The target is protein S100 from Clupeocephala.

Target sequence: MSDVQQAMALLISAFDRYSSKEGDAHTLNKAELKELLENEFGELLGKANDKAALDRIFKDLDTNKDNSVDFHEFVTLVCCLTQMCHEYFIGKK

Starting minibinder: SALALRALLFGRIVMRAPDDAEEIRRAGDEIVRDLEEAGDHEGARLQREARDRVLSLLAQGASRRELMRAAVEHFRKAYEHDRANQ

Computed backbone of the complex, before any changes:
């Protein structure tokens, strides 16, 4: 399995681990999103203890306004973070 | 504090709606207000500078890439700010 395919499998597995805990097994509620951000992105983003910040990021991710974050919306977050990291390194040439 | 998370939010908005100065200003203002209420006055200053920089670039007709580069620089500063306050 290629590195890219492995990365895709890891993203799918990570999302499922958090979305399957409560309620709809295929989407994240706000509590599941908080846990995901802290555990998977904590070194970049820190603790999601600030309710206002969490509320705003949850609302921004919920593009179809159904009060949940699906896998597609999660991938857009990963895409944005990857782009920010990539642009930072390119800017150092 | 969570300045890096807020910088991510701000960067997402710039990426999604680069021509929407009203949305960019509103998002920046809301983040600044939240940071001041949380007592992170240096974080609020950094976010205010980022908001103003992006809006200035947009007014000058800057490309999407230039706007995104400004948002990335803010995220870098936010990351460093959060590490310094751990």
């Amino acid at each position: 399995m290629s590195d890219v395919q492995q990365a895709m499998a890891l993203l799918i597995s990570a999302f499922d681990r958090y979305s399957s805990k409560e309620g709809d097994a295929h989407t994240l509620n706000k509590a599941e999103l908080k846990e995901l951000l802290e555990n998977e992105f904590g070194e970049l983003l820190g603790k999601a203890n600030d309710k206002a910040a969490l509320d705003r990021i949850f609302k921004d991710l919920d593009t179809n306004k159904d009060n949940s974050v699906d896998f597609h919306e999660f991938v857009t977050l990963v895409c944005c973070l990857t782009q920010m990291c990539h642009e930072y390194f390119i800017g150092k040439k | 504090s969570a300045l890096a998370l807020r910088a991510l939010l701000f960067g997402r908005i710039v990426m999604r709606a680069p021509d929407d100065a009203e949305e960019i200003r509103r998002a920046g203002d809301e983040i600044v207000r939240d940071l001041e209420e949380a007592g992170d006055h240096e974080g609020a200053r950094l976010q205010r500078e980022a908001r103003d920089r992006v809006l200035s670039l947009l007014a000058q007709g800057a490309s999407r890439r230039e706007l995104m580069r400004a948002a990335v620089e803010h995220f870098r500063k936010a990351y460093e700010h959060d590490r310094a306050n751990q």

Nothing here comes from a binding experiment: every structure and every effect is a prediction.

What does R12->D do in the binder's first helix? It is predicted to impair binding, so the starting design remains the baseline. R12 forms a salt bridge with target D60, hydrogen-bonds to T76 and rests against C80. The aspartate cannot be placed reliably, but repulsion from D60 is a plausible cause.

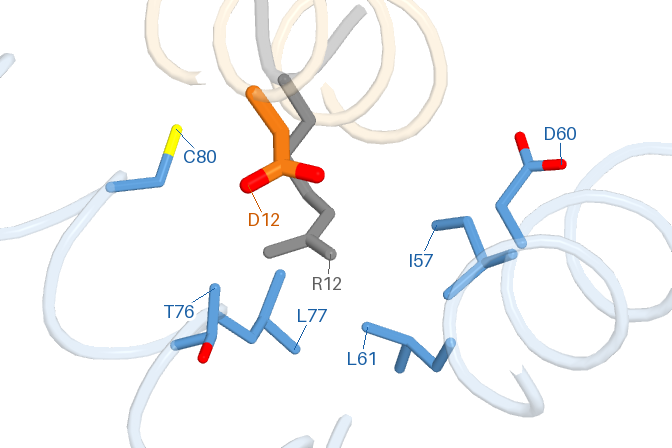
R12->D, with the old side chain in gray, the new one in orange, and target residues including D60, T76 and C80 in blue. Each close-up shows one of several predicted models, with close polar atoms joined by dashes; the discussion ignores those that don't recur across predictions.

How does R6->A + L8->V fare in the same helix? The pair is predicted to be neutral and is not kept. Alanine gives up the salt bridge to target D50, and valine reaches only L81 in the target's hydrophobic patch of L45, L77, C80, L81 and M84. The contacts do not explain why these losses cost so little.

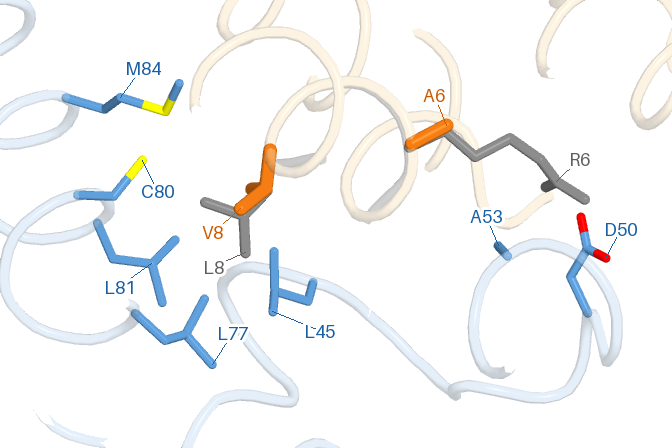
R6->A + L8->V near target L45, D50, A53 and L81.

What about R6->Y? Predicted affinity is much higher, and this mutant becomes the baseline. Tyrosine drops the salt bridge to target D50 but stays against A53 and hydrogen-bonds to its backbone. In helix 4, binder R65 and M68 also pick up contacts around target Q83 and E87, so the whole binder may sit better.

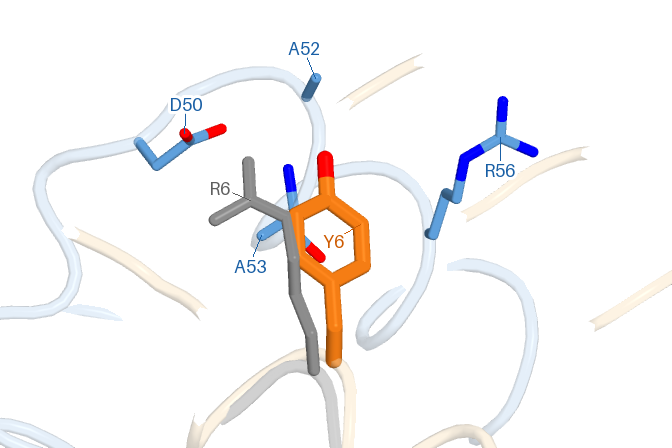
R6->Y beside target D50, A52, A53 and R56.

What happens with R12->H? It is predicted to be beneficial and joins Y6 in the baseline. Histidine replaces the salt bridge to target D60 with a hydrogen bond, still bonds to T76, and adds packing against L61 and L77. A compact polar ring seems to suit a spot where polar and greasy surfaces meet.

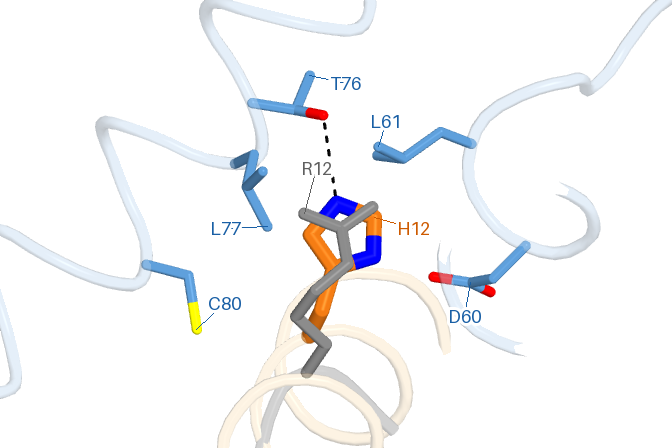
R12->H among target D60, L61, T76, L77 and C80.

Does A4->M, near the start of helix 1, make a difference? It scores about level with the baseline, so alanine stays. Either side chain touches target L45, and new backbone hydrogen bonds from binder S1 to target L45 and K47 bring no clear gain.

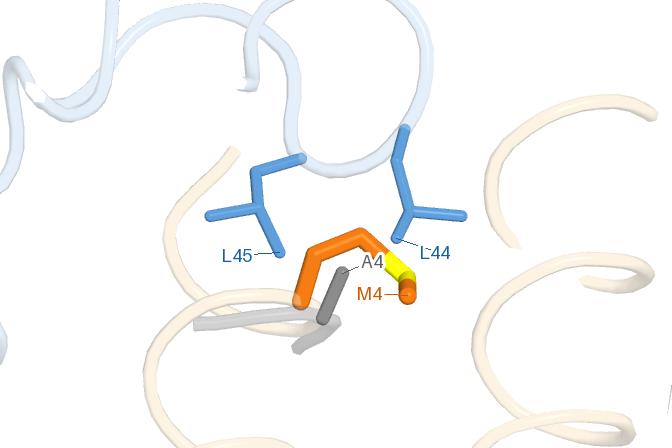
A4->M next to target L44 and L45.

How does the hydrophobic patch take L8->F? The change is predicted to be strongly deleterious. Phenylalanine still meets target L45, L77 and L81, trading M84 for C80. However, binder H12 loses its hydrogen bond to target T76 and its packing against L61 and L77, suggesting that the bulky ring displaces its neighbour a turn along the helix.

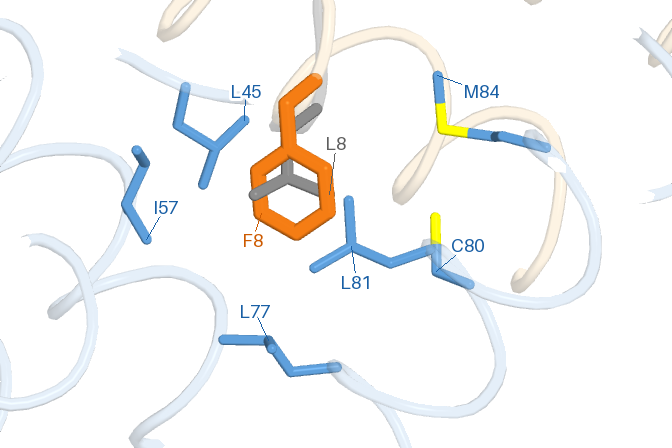
L8->F with target L45, L77, C80, L81 and M84.

What does V72->R do in helix 4? It is predicted to be neutral, and valine is retained. Arginine keeps the contact with target M84 and forms a salt bridge with E87. Binder L8 meanwhile slips away from target M84, which may offset any benefit.

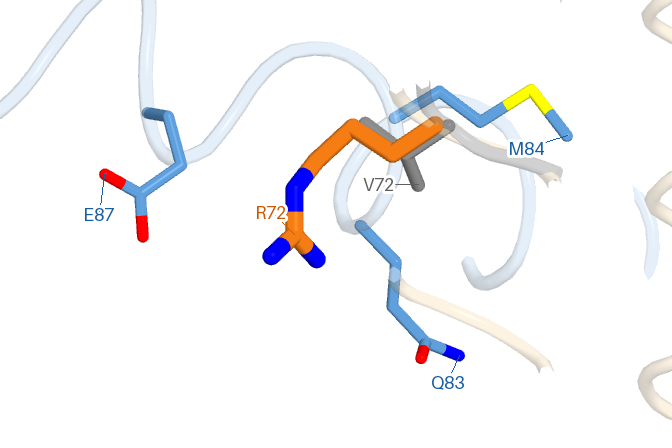
V72->R facing target Q83, M84 and E87.

And F75->W, further along that helix? It scores below the baseline. Phenylalanine spans target L45 and M84, whereas tryptophan lies against M84 and Y88. The larger ring may fit less well because it gives up L45.

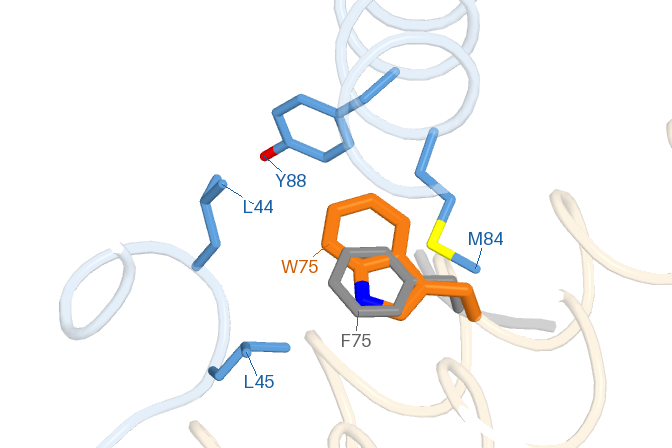
F75->W amid target L44, L45, M84 and Y88.

What comes of D34->Y + F75->E? Predicted affinity is much lower. In binder helix 2, position 34 loses its salt bridge to target R56, and the tyrosine finds no lasting partner. Glutamate at 75 loses target L45 and puts a charge against hydrophobic M84. Either change could be costly, and this mutant cannot separate them.

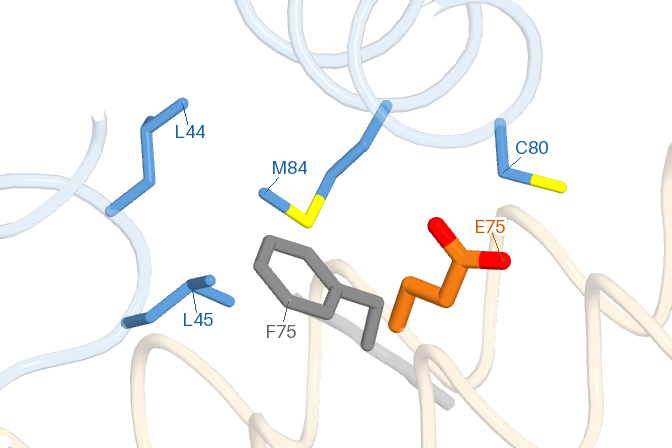
F75->E with target L44, L45, C80 and M84.

How about M15->Q + R16->L in helix 1? Together they are expected to hurt. Glutamine stays against target C79 and C80 and hydrogen-bonds to the backbone of T76 and C80, while leucine exchanges the salt bridge with target D60 for contact with T76. The new bonds apparently do not cover the losses, though neither change can be blamed alone.

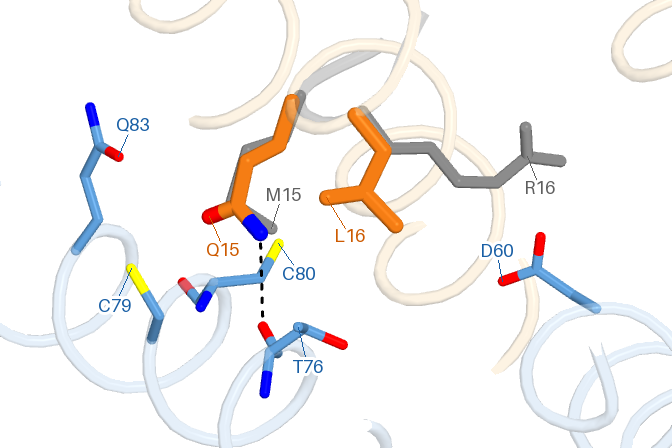
M15->Q + R16->L near target D60, T76, C79 and C80.

What is the effect of Y6->M? It is predicted to impair binding severely. Both residues touch target A53, and the tyrosine's earlier hydrogen bond is already absent from this baseline. With methionine, binder L5 loses target L45 and binder H12 loses target L61, so the aromatic ring may help position helix 1.

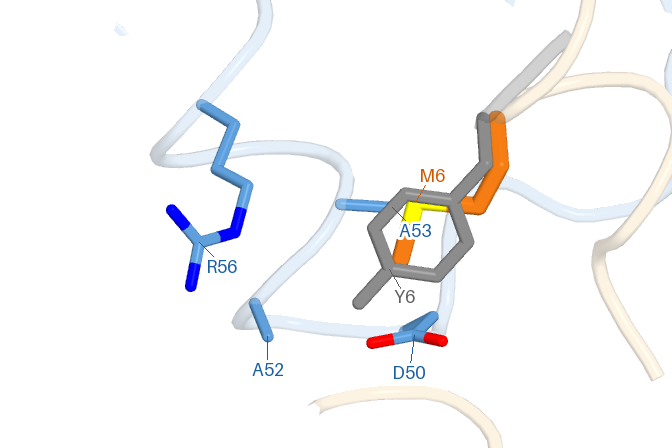
Y6->M alongside target D50, A52, A53 and R56.

Where does A71->L in helix 4 land? It scores below the baseline. Leucine, like alanine, only grazes target M84. Some contacts appear elsewhere, but binder L8 loses target M84 and binder H12 loses packing against target L61 and T76. The added bulk may shift the binder without adding a useful contact of its own.

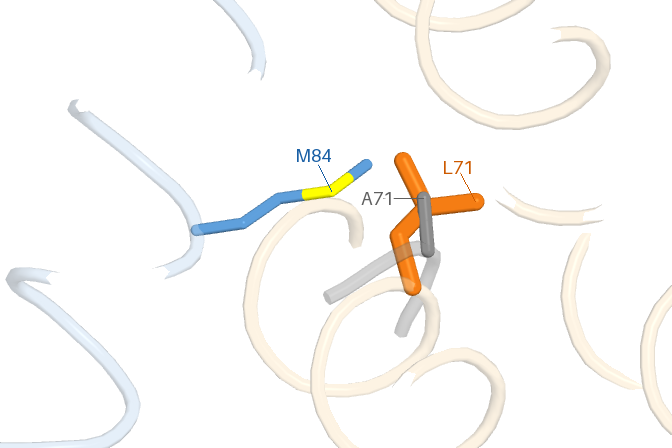
A71->L and target M84.

How does M15->I compare? It is predicted to be strongly deleterious. Methionine lies across target T76, C79 and C80, while isoleucine reaches only C80. The two are similarly greasy, so the shorter, branched shape is the likely problem.

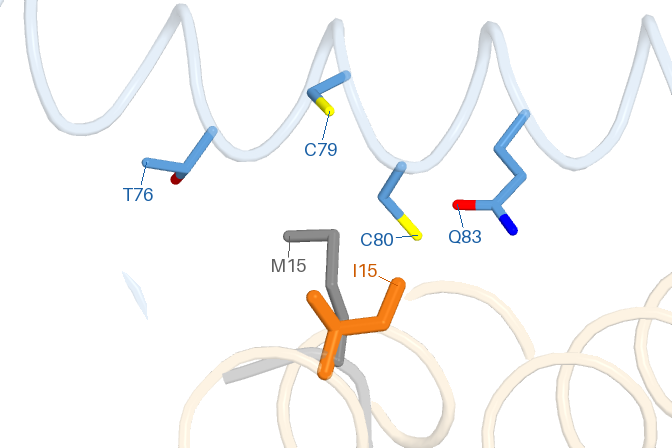
M15->I by target T76, C79, C80 and Q83.

What about M15->S? Predicted affinity is lower. Serine holds none of methionine's contacts with the target, which again points to a need for reach. Its penalty is milder than isoleucine's, perhaps because a gap is easier to tolerate than an awkward branch.

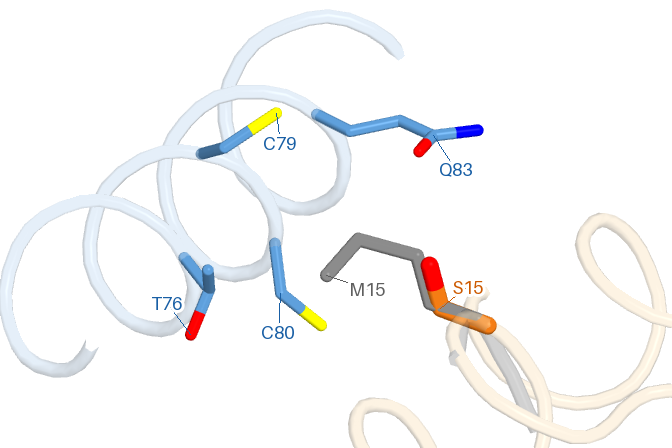
M15->S with target T76, C79, C80 and Q83.

What does L9->R do in the middle of helix 1? It is expected to hurt badly. Leucine nestles against target R56, I57 and D60. Arginine keeps those contacts and forms a salt bridge with D60, but brings its positive charge close to R56, and binder H12 loses its hydrogen bond to target D60. Repulsion and competition probably outweigh the new pairing.

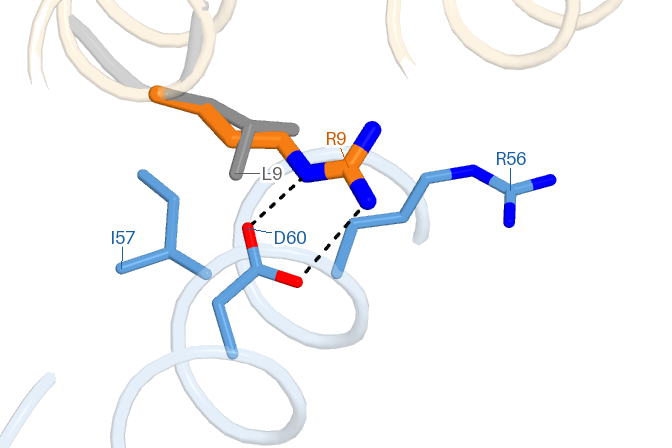
L9->R among target R56, I57 and D60.

How does the binder respond to L8->A? The change is predicted to impair binding. Leucine sits against target L45, L77, L81 and M84, whereas alanine only skims the patch and presumably leaves it underfilled.

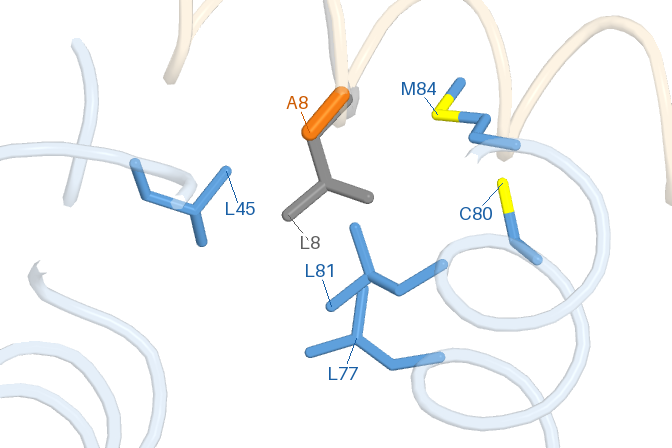
L8->A near target L45, L77, C80, L81 and M84.

What happens with V72->A + Y79->R in helix 4? The pair is predicted to improve binding, and both changes are kept. Alanine preserves valine's contacts with target M84 and E87. Arginine lies against target L44, as tyrosine does, and adds a hydrogen bond to its backbone. Binder R65 and F75 also gain target E87 and L81 respectively, while binder L8 loses target M84. The hydrogen bond is an appealing explanation, but neither change is tested alone.

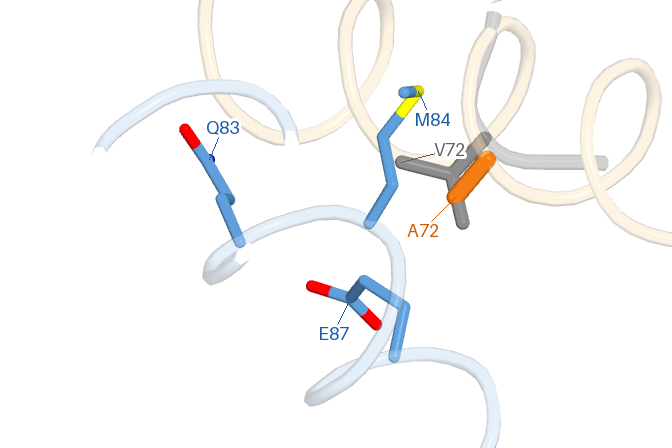
V72->A beside target Q83, M84 and E87.

The best design overall carries R6->Y + R12->H + V72->A + Y79->R. It scores far above the start, and its interface is modelled with confidence.

Final sequence: SALALYALLFGHIVMRAPDDAEEIRRAGDEIVRDLEEAGDHEGARLQREARDRVLSLLAQGASRRELMRAAAEHFRKAREHDRANQ

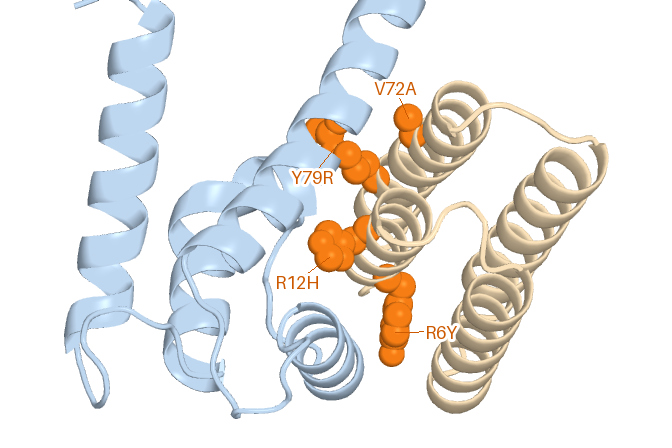
The final complex, with the target in pale blue, the binder in pale orange, and side chains that differ from the start as orange spheres.

So what does this target want from a binder? The predictions favor a closely fitted helix 1. That means tyrosine at 6 against target A53, and leucines at 8 and 9 against the target's L45, L77 and L81 patch and I57 respectively. It also means histidine at 12, bonding to target D60 and T76, and a long, flexible methionine at 15 across target T76, C79 and C80. In helix 4, they favor phenylalanine at 75 against target L45 and M84, plus alanine at 72 paired with arginine at 79. Salt bridges from binder R16 to target D60, and from binder E30 and D34 to target R56, remain in the best design, though their individual worth is untested.

The predictions argue against extra bulk at binder positions 8, 71 and 75, alanine at 8, methionine at 6, and short or branched side chains at 15. They also disfavor an acid at 12 near target D60 and a positive charge at 9 beside target R56. An added salt bridge is no guarantee of higher predicted affinity here, and a change is best judged together with what it does to neighbouring contacts, especially those of binder H12.